Researcher: The target is a DUF493 family protein from Crocinitomicaceae, possibly a single domain of it: MDDRFEKLRELLENLNYPSVYMYKFIVKQDPNKVAEIKKCFNESAEITTKPSKNGNYISVSVKEMMLNSEAIIERYKAVGQIDNVITL

The starting binder is a nanobody: QVKLEESGGGLVQAGGSLRLSCAASGRGFSRYAIGWFRQTPGKERELVAAISANGGIIHYADSVKGRFTISRDNAKSTVYLQMNSLKPEDTAVYYCAAFSSDTNDEYWGPGTQVTVSS

Backbone model:
């Protein structure tokens, strides 16, 4: 078991499933990074982006219907393999 | 608004350890994800480690995995970077930064120098 996610798993156990879950990430201004993030999610996921105040970063919001907590953790693991992504 | 200040930098021999602190002042610290970045002259800042607002999601750059540990204490409004097994290539100015999706703002500390001698 990967201990990095133990606190998150506890929080996710308090949700009702299935549930729409919103992920938020911060990346540098790089359309390739947004595309890499998009590939981690189902094609039906709703993705929106907004640049930072200073224009150096963009926030990426992803809404996806999630069946259980482990599915959410797997999404975070997949995005966590992408360099230079900050998870909110 | 949040204001950040790093501390704990300095000179250390290779193989040694340092603990950096990023202290925040202002409201809403618990709503910010915190990243530690480092920068050497002539290069862009690189993300070293990041911790989500609730502390449940942690990321490390490949170059520091297994050697660095990030943690946060929201009661003290502080994020820590424990740096073990330091190498000369870890020499850099280390910055903490706070990110919030609510305002889409980013806040940076002034940085702290870490120098690892061989």
């Amino acid at each position: 078991m990967d201990d990095r996610f133990e606190k998150l798993r506890e929080l996710l156990e308090n949700l009702n499933y299935p549930s729409v879950y919103m992920y938020k990430f911060i990346v540098k201004q790089d359309p390739n990074k947004v595309a890499e993030i998009k590939k981690c999610f189902n094609e039906s996921a709703e993705i929106t982006t907004k640049p930072s105040k200073n224009g150096n970063y963009i926030s990426v919001s992803v809404k996806e219907m999630m069946l259980n907590s482990e599915a959410i953790i797997e999404r975070y693991k997949a995005v966590g393999q992408i360099d230079n992504v900050i998870t909110l | 608004q949040v204001k950040l200040e790093e501390s704990g930098g300095g000179l250390v021999q290779a193989g040694g350890s340092l603990r950096l602190s990023c202290a925040a002042s202002g409201r809403g610290f618990s709503r910010y994800a915190i990243g530690w970045f480092r920068q050497t002259p002539g290069k862009e800042r690189e993300l070293v480690a990041a911790i989500s607002a609730n502390g449940g999601i942690i990321h490390y750059a490949d170059s520091v995995k297994g050697r660095f540990t990030i943690s946060r204490d929201n009661a003290k409004s502080t994020v820590y970077l424990q740096m073990n097994s330091l190498k000369p290539e870890d020499t850099a100015v280390y910055y903490c930064a706070a990110f919030s999706s609510d305002t889409n703002d980013e806040y940076w500390g002034p940085g702290t120098q870490v120098t690892v001698s061989s």

How does it sit?

Modeller: The structures and binding effects here are computed, not measured, and may be mistaken. Numbering runs sequentially along each chain, without an antibody scheme. CDR2 meets the target's helices around Lys7, Leu8, Leu11 and Tyr76. The binder's Ala33, Phe37 and Leu47 cover the target's tail, Asn84 to Leu88, while its Glu44 forms a salt bridge with target Lys28. CDR3 lies across the target's strands at Lys24, Ile26 and Tyr57 and reaches the loop around Lys53.

Researcher: What does Glu106→Ser in CDR3 do?

Modeller: It is predicted to diminish binding greatly. The glutamate hydrogen-bonds to target Ser52 and rests against target Tyr57. The variant has no reliable placement, but serine plausibly lacks the reach and charge for this site.

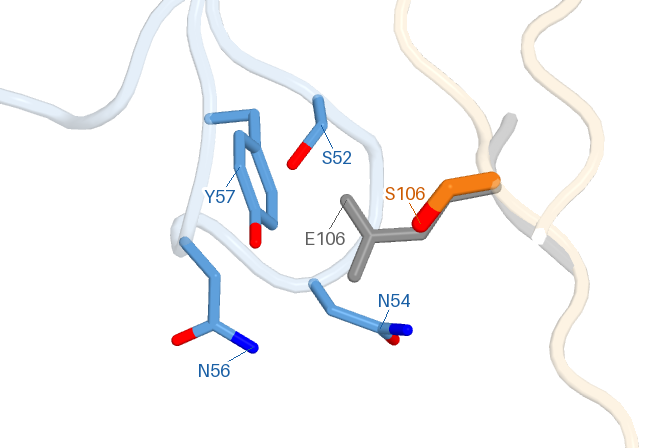
Glu106→Ser overlaid on the earlier pose near target Ser52, Asn54, Asn56 and Tyr57, with the old side chain gray, the new one orange and target residues blue. Here and below, any dashes link polar atoms that lie close in one sampled model; the description keeps to bonds found in a majority of the models.

Researcher: And Ser52→Asn/Phe99→Leu?

Modeller: The modelled interaction gets weaker, and the pose is uncertain. In the baseline, CDR2's Ser52 only grazes target Thr87 and Leu88, while CDR3's Phe99 nestles against target Ile26, Tyr57 and Ile86. Leucine may fill that hydrophobic patch less well, though either mutation could be responsible.

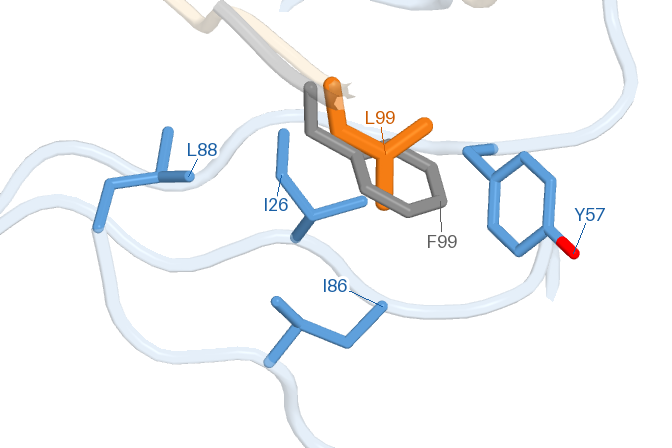
Phe99→Leu with target Ile26, Tyr57, Ile86 and Leu88.

Researcher: What about His59→Tyr/Ser101→Asp?

Modeller: This pair is predicted to boost binding greatly, and it becomes the baseline. In CDR2, histidine's hydrogen bond to the target's Gly80 backbone gives way to a tyrosine that leans on Asp83 and bonds to the Asn84 backbone. In CDR3, aspartate turns serine's hydrogen bond with target Lys24 into a salt bridge. The binder's Asp105 also gains backbone bonds at target Lys53 and Asn54, though Phe37 and Trp108 lose packing. Either mutation, or both, could supply the gain.

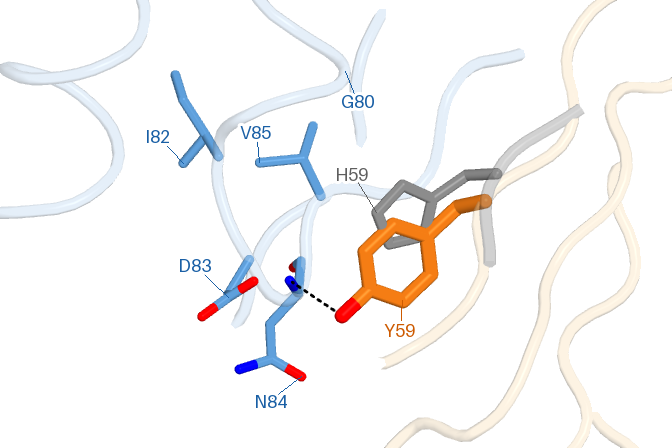
His59→Tyr with target Gly80 and Ile82 to Val85.

Researcher: How does Glu106→Gln fare?

Modeller: The modelled interaction gets much weaker. In this baseline, the glutamate bonds to target Asn54 and Asn56 and lies against Tyr57. Glutamine merely skims the area, and the binder's Asp105 loses its hold on the loop. Since glutamine is about the same size and serine also fares poorly, the carboxylate seems to matter.

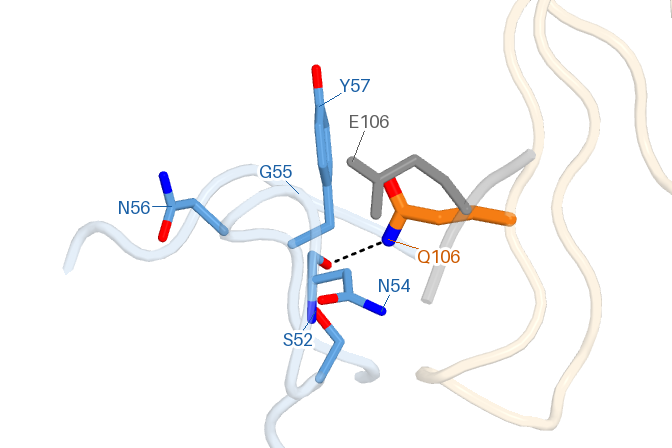
Glu106→Gln with target Ser52 and Asn54 to Tyr57.

Researcher: What happens with Ala33→Val/Tyr59→Ser?

Modeller: Predicted binding drops sharply. Valine in CDR1 still touches target Leu88, as alanine does. Serine, however, gives up tyrosine's contacts with target Asp83 and Asn84, and the binder's Lys65 ends up near the like-charged target Arg4. The missing tyrosine is a plausible cause, but valine may contribute.

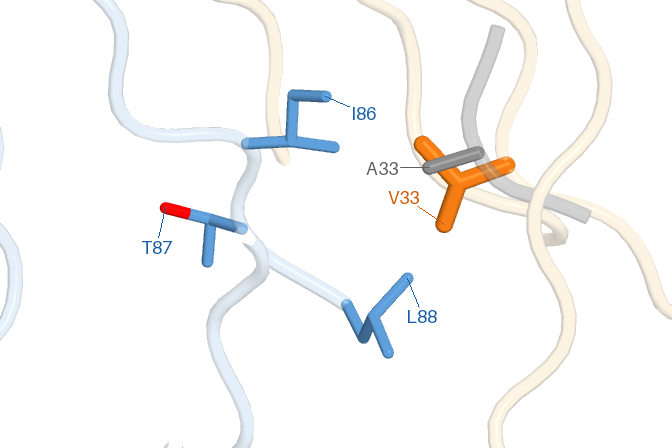
Ala33→Val with target Ile86, Thr87 and Leu88.

Researcher: And Ser52→Tyr/Asp101→Leu?

Modeller: Together they are predicted to diminish binding severely, leaving no dependable pose. Leucine cannot replace aspartate's salt bridge to target Lys24, and tyrosine may crowd target Thr87 and Leu88, which serine only brushes. The two effects cannot be separated.

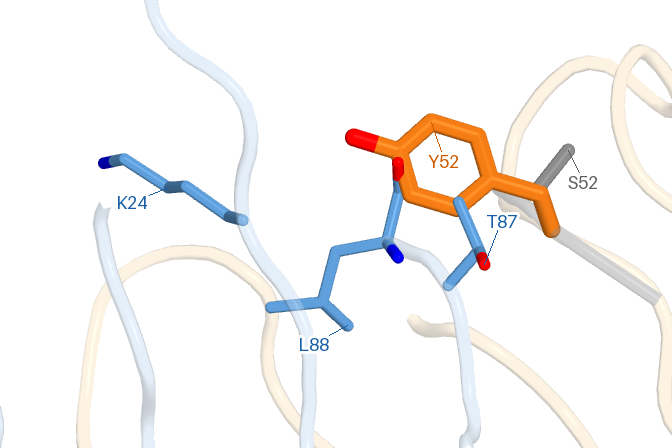
Ser52→Tyr overlaid on the earlier pose, with target Lys24, Thr87 and Leu88.

Researcher: What comes of Ser52→Lys/Asn104→Thr?

Modeller: A much weaker modelled interaction, again without a settled pose. CDR3's Asn104 lies along target Ser52 and Lys53, bonding through its backbone, and branched threonine might disturb that geometry. Lysine might also be too long beside the target's tail. Every enlargement of the binder's Ser52 so far comes with another mutation, so a size limit is only a suspicion.

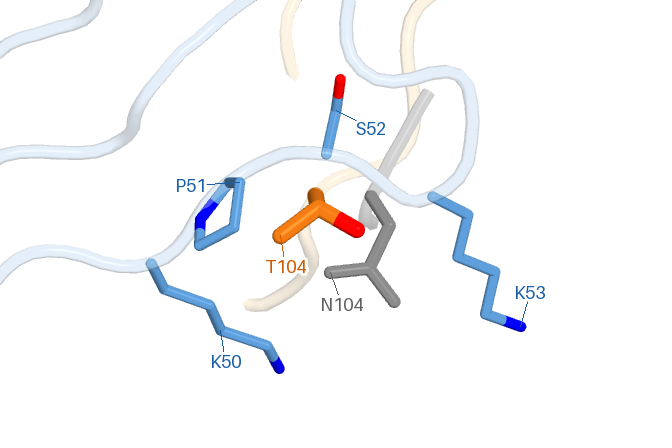
Asn104→Thr overlaid on the earlier pose, with target Lys50 to Lys53.

Researcher: What about Ala33→Gly/Phe99→Tyr?

Modeller: They are predicted to diminish binding greatly, and the binder shifts position. Glycine nearly loses alanine's contact with target Leu88. Tyrosine keeps target Ile26 and picks up Leu88 but leaves Tyr57 and Ile86, and the salt bridge to target Lys24 disappears. A hydroxyl in a hydrophobic patch or the missing methyl group could drive the shift.

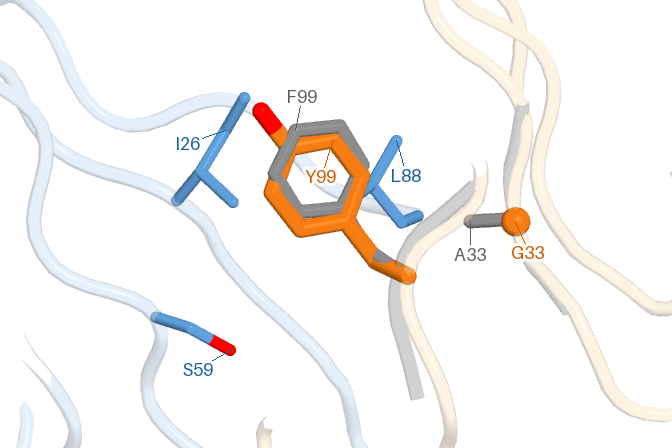
Ala33→Gly/Phe99→Tyr, with the old binder overlaid on the new pose near target Ile26, Ser59 and Leu88.

Researcher: How about Tyr59→Phe/Ser100→Asn?

Modeller: The modelled interaction gets far weaker. Phenylalanine still lies against target Asp83, but without the hydroxyl the bond to the Asn84 backbone is gone. CDR3's position 100 hardly reaches target Leu88 with either residue. The Lys24 salt bridge and the binder's Asp105 bonds to the loop also vanish. Both variants that remove Tyr59 suggest its hydroxyl helps, though neither isolates it.

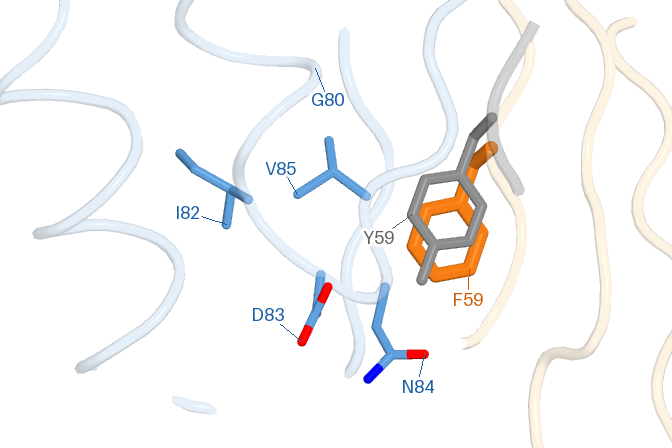
Tyr59→Phe with target Gly80 and Ile82 to Val85.

Researcher: And Ala53→Leu/Phe99→His?

Modeller: Binding is predicted to fall steeply, and no trustworthy pose emerges. CDR2's Ala53 sits at the edge of target Leu88, where leucine may not fit. Histidine is more polar than phenylalanine and may suit target Ile26, Tyr57 and Ile86 poorly. That agrees with the other Phe99 variants, although all carry a second mutation.

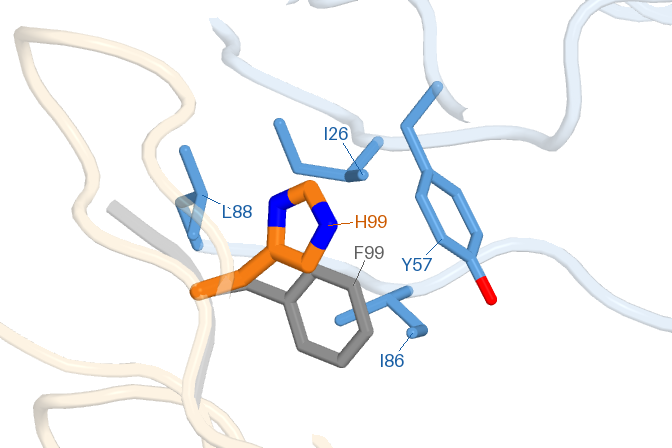
Phe99→His overlaid on the earlier pose, with target Ile26, Tyr57, Ile86 and Leu88.

Researcher: What does Asn54→Arg in CDR2 do?

Modeller: It is predicted to boost binding and is carried forward. The backbone hydrogen bond from this position to target Lys7 goes, and arginine only lightly touches target Leu11, Tyr21 and Met22. The binder's Ser52 settles against target Thr87, while its Asp101 trades the Lys24 salt bridge for a backbone bond. These contacts do not clearly explain the gain.

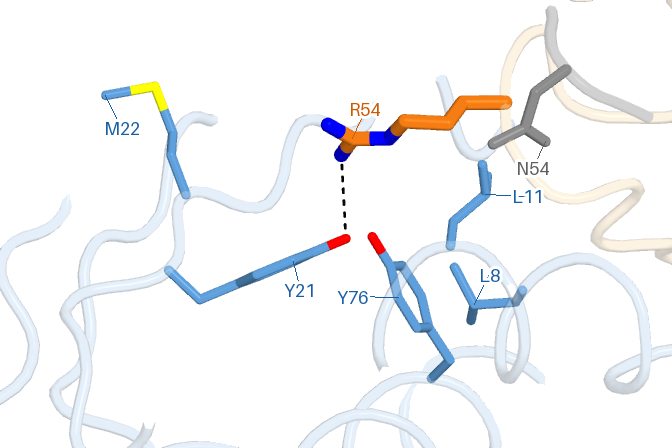
Asn54→Arg with target Leu8, Leu11, Tyr21, Met22 and Tyr76.

Researcher: What about Gly55→Pro/Asp102→Glu?

Modeller: The modelled interaction gets stronger, so both join the baseline. Where glycine in CDR2 hardly meets the target's helix, proline fits against Lys7, Leu8 and Leu11. The binder's Arg54 now lies against and hydrogen-bonds to target Tyr76, and its Ser52 bonds to the Thr87 backbone. Position 102 in CDR3 makes no lasting contact either way. Proline, adding nonpolar surface and rigidity, is the likelier contributor, but it is not tested alone.

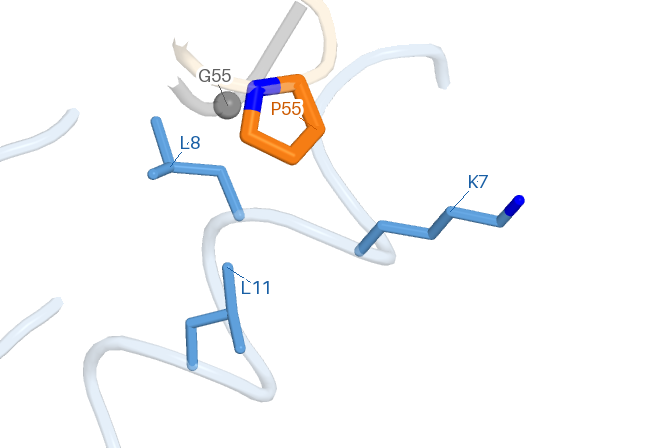
Gly55→Pro with target Lys7, Leu8 and Leu11.

Researcher: And Gly56→Ile, next door?

Modeller: That is predicted to diminish binding greatly. Both residues make only glancing contact near target Arg4. Elsewhere, the binder's Ala33 and Ala50 lose target Leu88 and Ile86, and its Ser52 loses the Thr87 bond. Glycine may permit a CDR2 backbone shape that isoleucine resists.

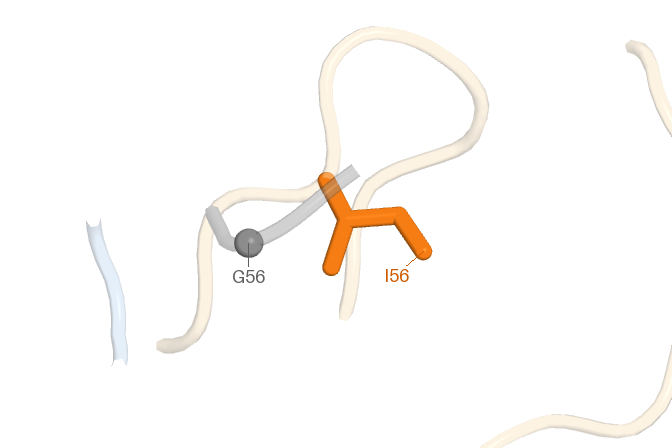
Gly56→Ile, with the old binder overlaid on the new pose and no target residue close enough to draw.

Researcher: How does Pro55→His fare?

Modeller: The modelled interaction becomes much weaker. Of proline's helix contacts, histidine keeps only target Leu8. The binder's Arg54 loses its bonds to target Tyr21 and Tyr76, and its Ser52 lets go of the Thr87 backbone. This single mutation supports the idea that proline both fits the helix and positions its neighbours.

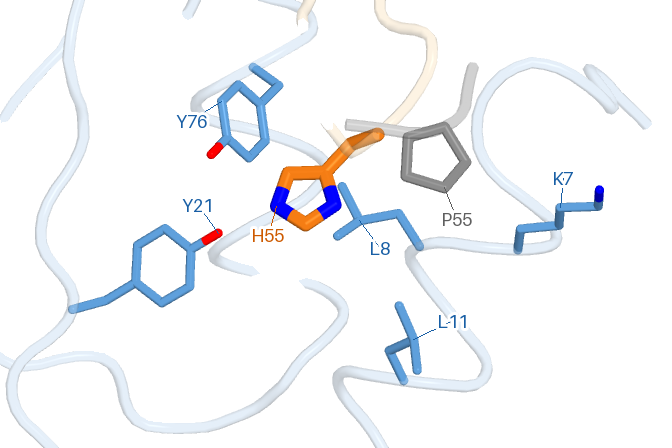
Pro55→His with target Lys7, Leu8, Leu11, Tyr21 and Tyr76.

Researcher: What happens with Ala50→Gln in CDR2?

Modeller: It is predicted to diminish binding. Glutamine keeps alanine's contact with target Ile86 and adds bonds to the Val85 and Thr87 backbone. But the binder's Ser52 loses its own Thr87 bond, Arg54 its packing with target Tyr76, and Pro55 its contact with target Leu8. The longer side chain seems to gain hydrogen bonds at the expense of the surrounding fit.

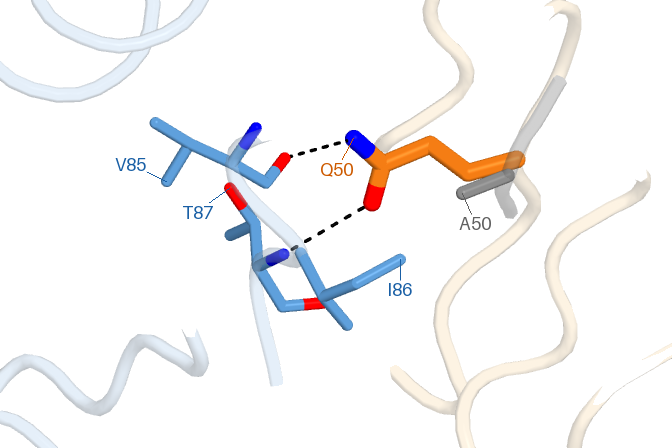
Ala50→Gln with target Val85, Ile86 and Thr87.

Researcher: And Gly56→Arg/Ile58→Leu?

Modeller: The modelled interaction gets far weaker. Both new CDR2 residues only brush target Arg4, which glycine also grazes and isoleucine does not steadily reach. The binder's Ala50 loses target Ile86, and the bonds to target Thr87 and Tyr76 break. This resembles Gly56→Ile, pointing to the lost glycine, although leucine may share the blame.

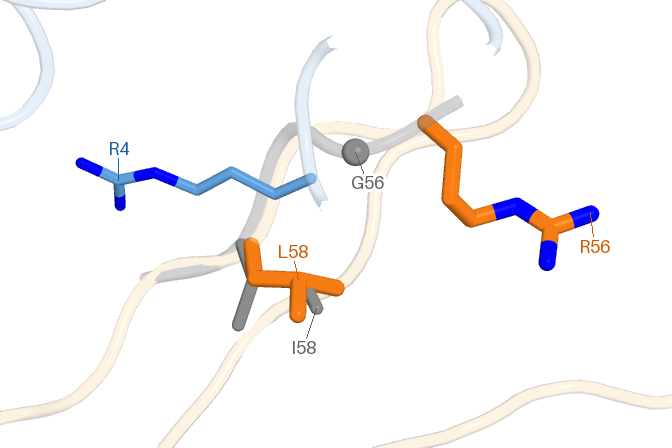
Gly56→Arg/Ile58→Leu with target Arg4.

Researcher: Which design comes out best overall?

Modeller: The one carrying Asn54→Arg/Gly55→Pro/His59→Tyr/Ser101→Asp/Asp102→Glu. It is predicted to bind far more strongly than the start, with a confidently modelled interface that includes the Lys24 salt bridge.

Its sequence is: QVKLEESGGGLVQAGGSLRLSCAASGRGFSRYAIGWFRQTPGKERELVAAISARPGIIYYADSVKGRFTISRDNAKSTVYLQMNSLKPEDTAVYYCAAFSDETNDEYWGPGTQVTVSS

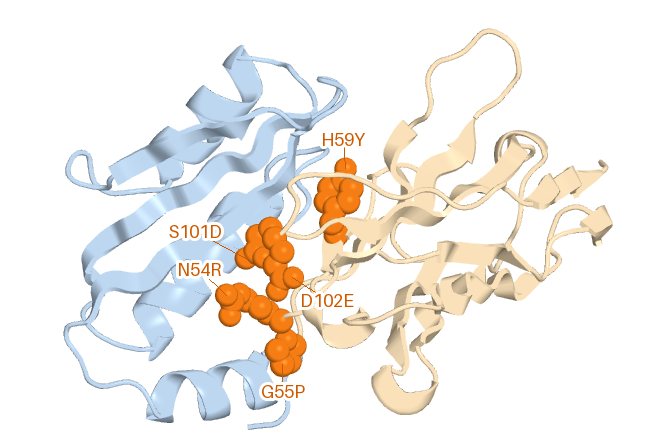
The whole final complex, with the target pale blue, the binder pale orange and side chains that differ from the start as orange spheres.

Researcher: So what does this target want from a binder?

Modeller: The predictions favor a snug CDR2, with compact Pro55 against the target's helix, Arg54 bonding to target Tyr21 and Tyr76, and glycine at 56. Along the target's tail, they favor small residues at binder positions 33, 50 and 52, and Tyr59 bonding to the Asn84 backbone. In CDR3, they favor hydrophobic Phe99 on target Ile26, Tyr57 and Ile86, acidic Asp101 facing Lys24, and Glu106's carboxylate at the target's Asn54 loop. The evidence at 33, 52, 59, 99 and 101 comes only from paired mutations, so it is less certain. Avoid neutralizing Glu106, putting bulky residues at 55 or 56, and adding hydrogen bonds that unseat the neighbouring contacts.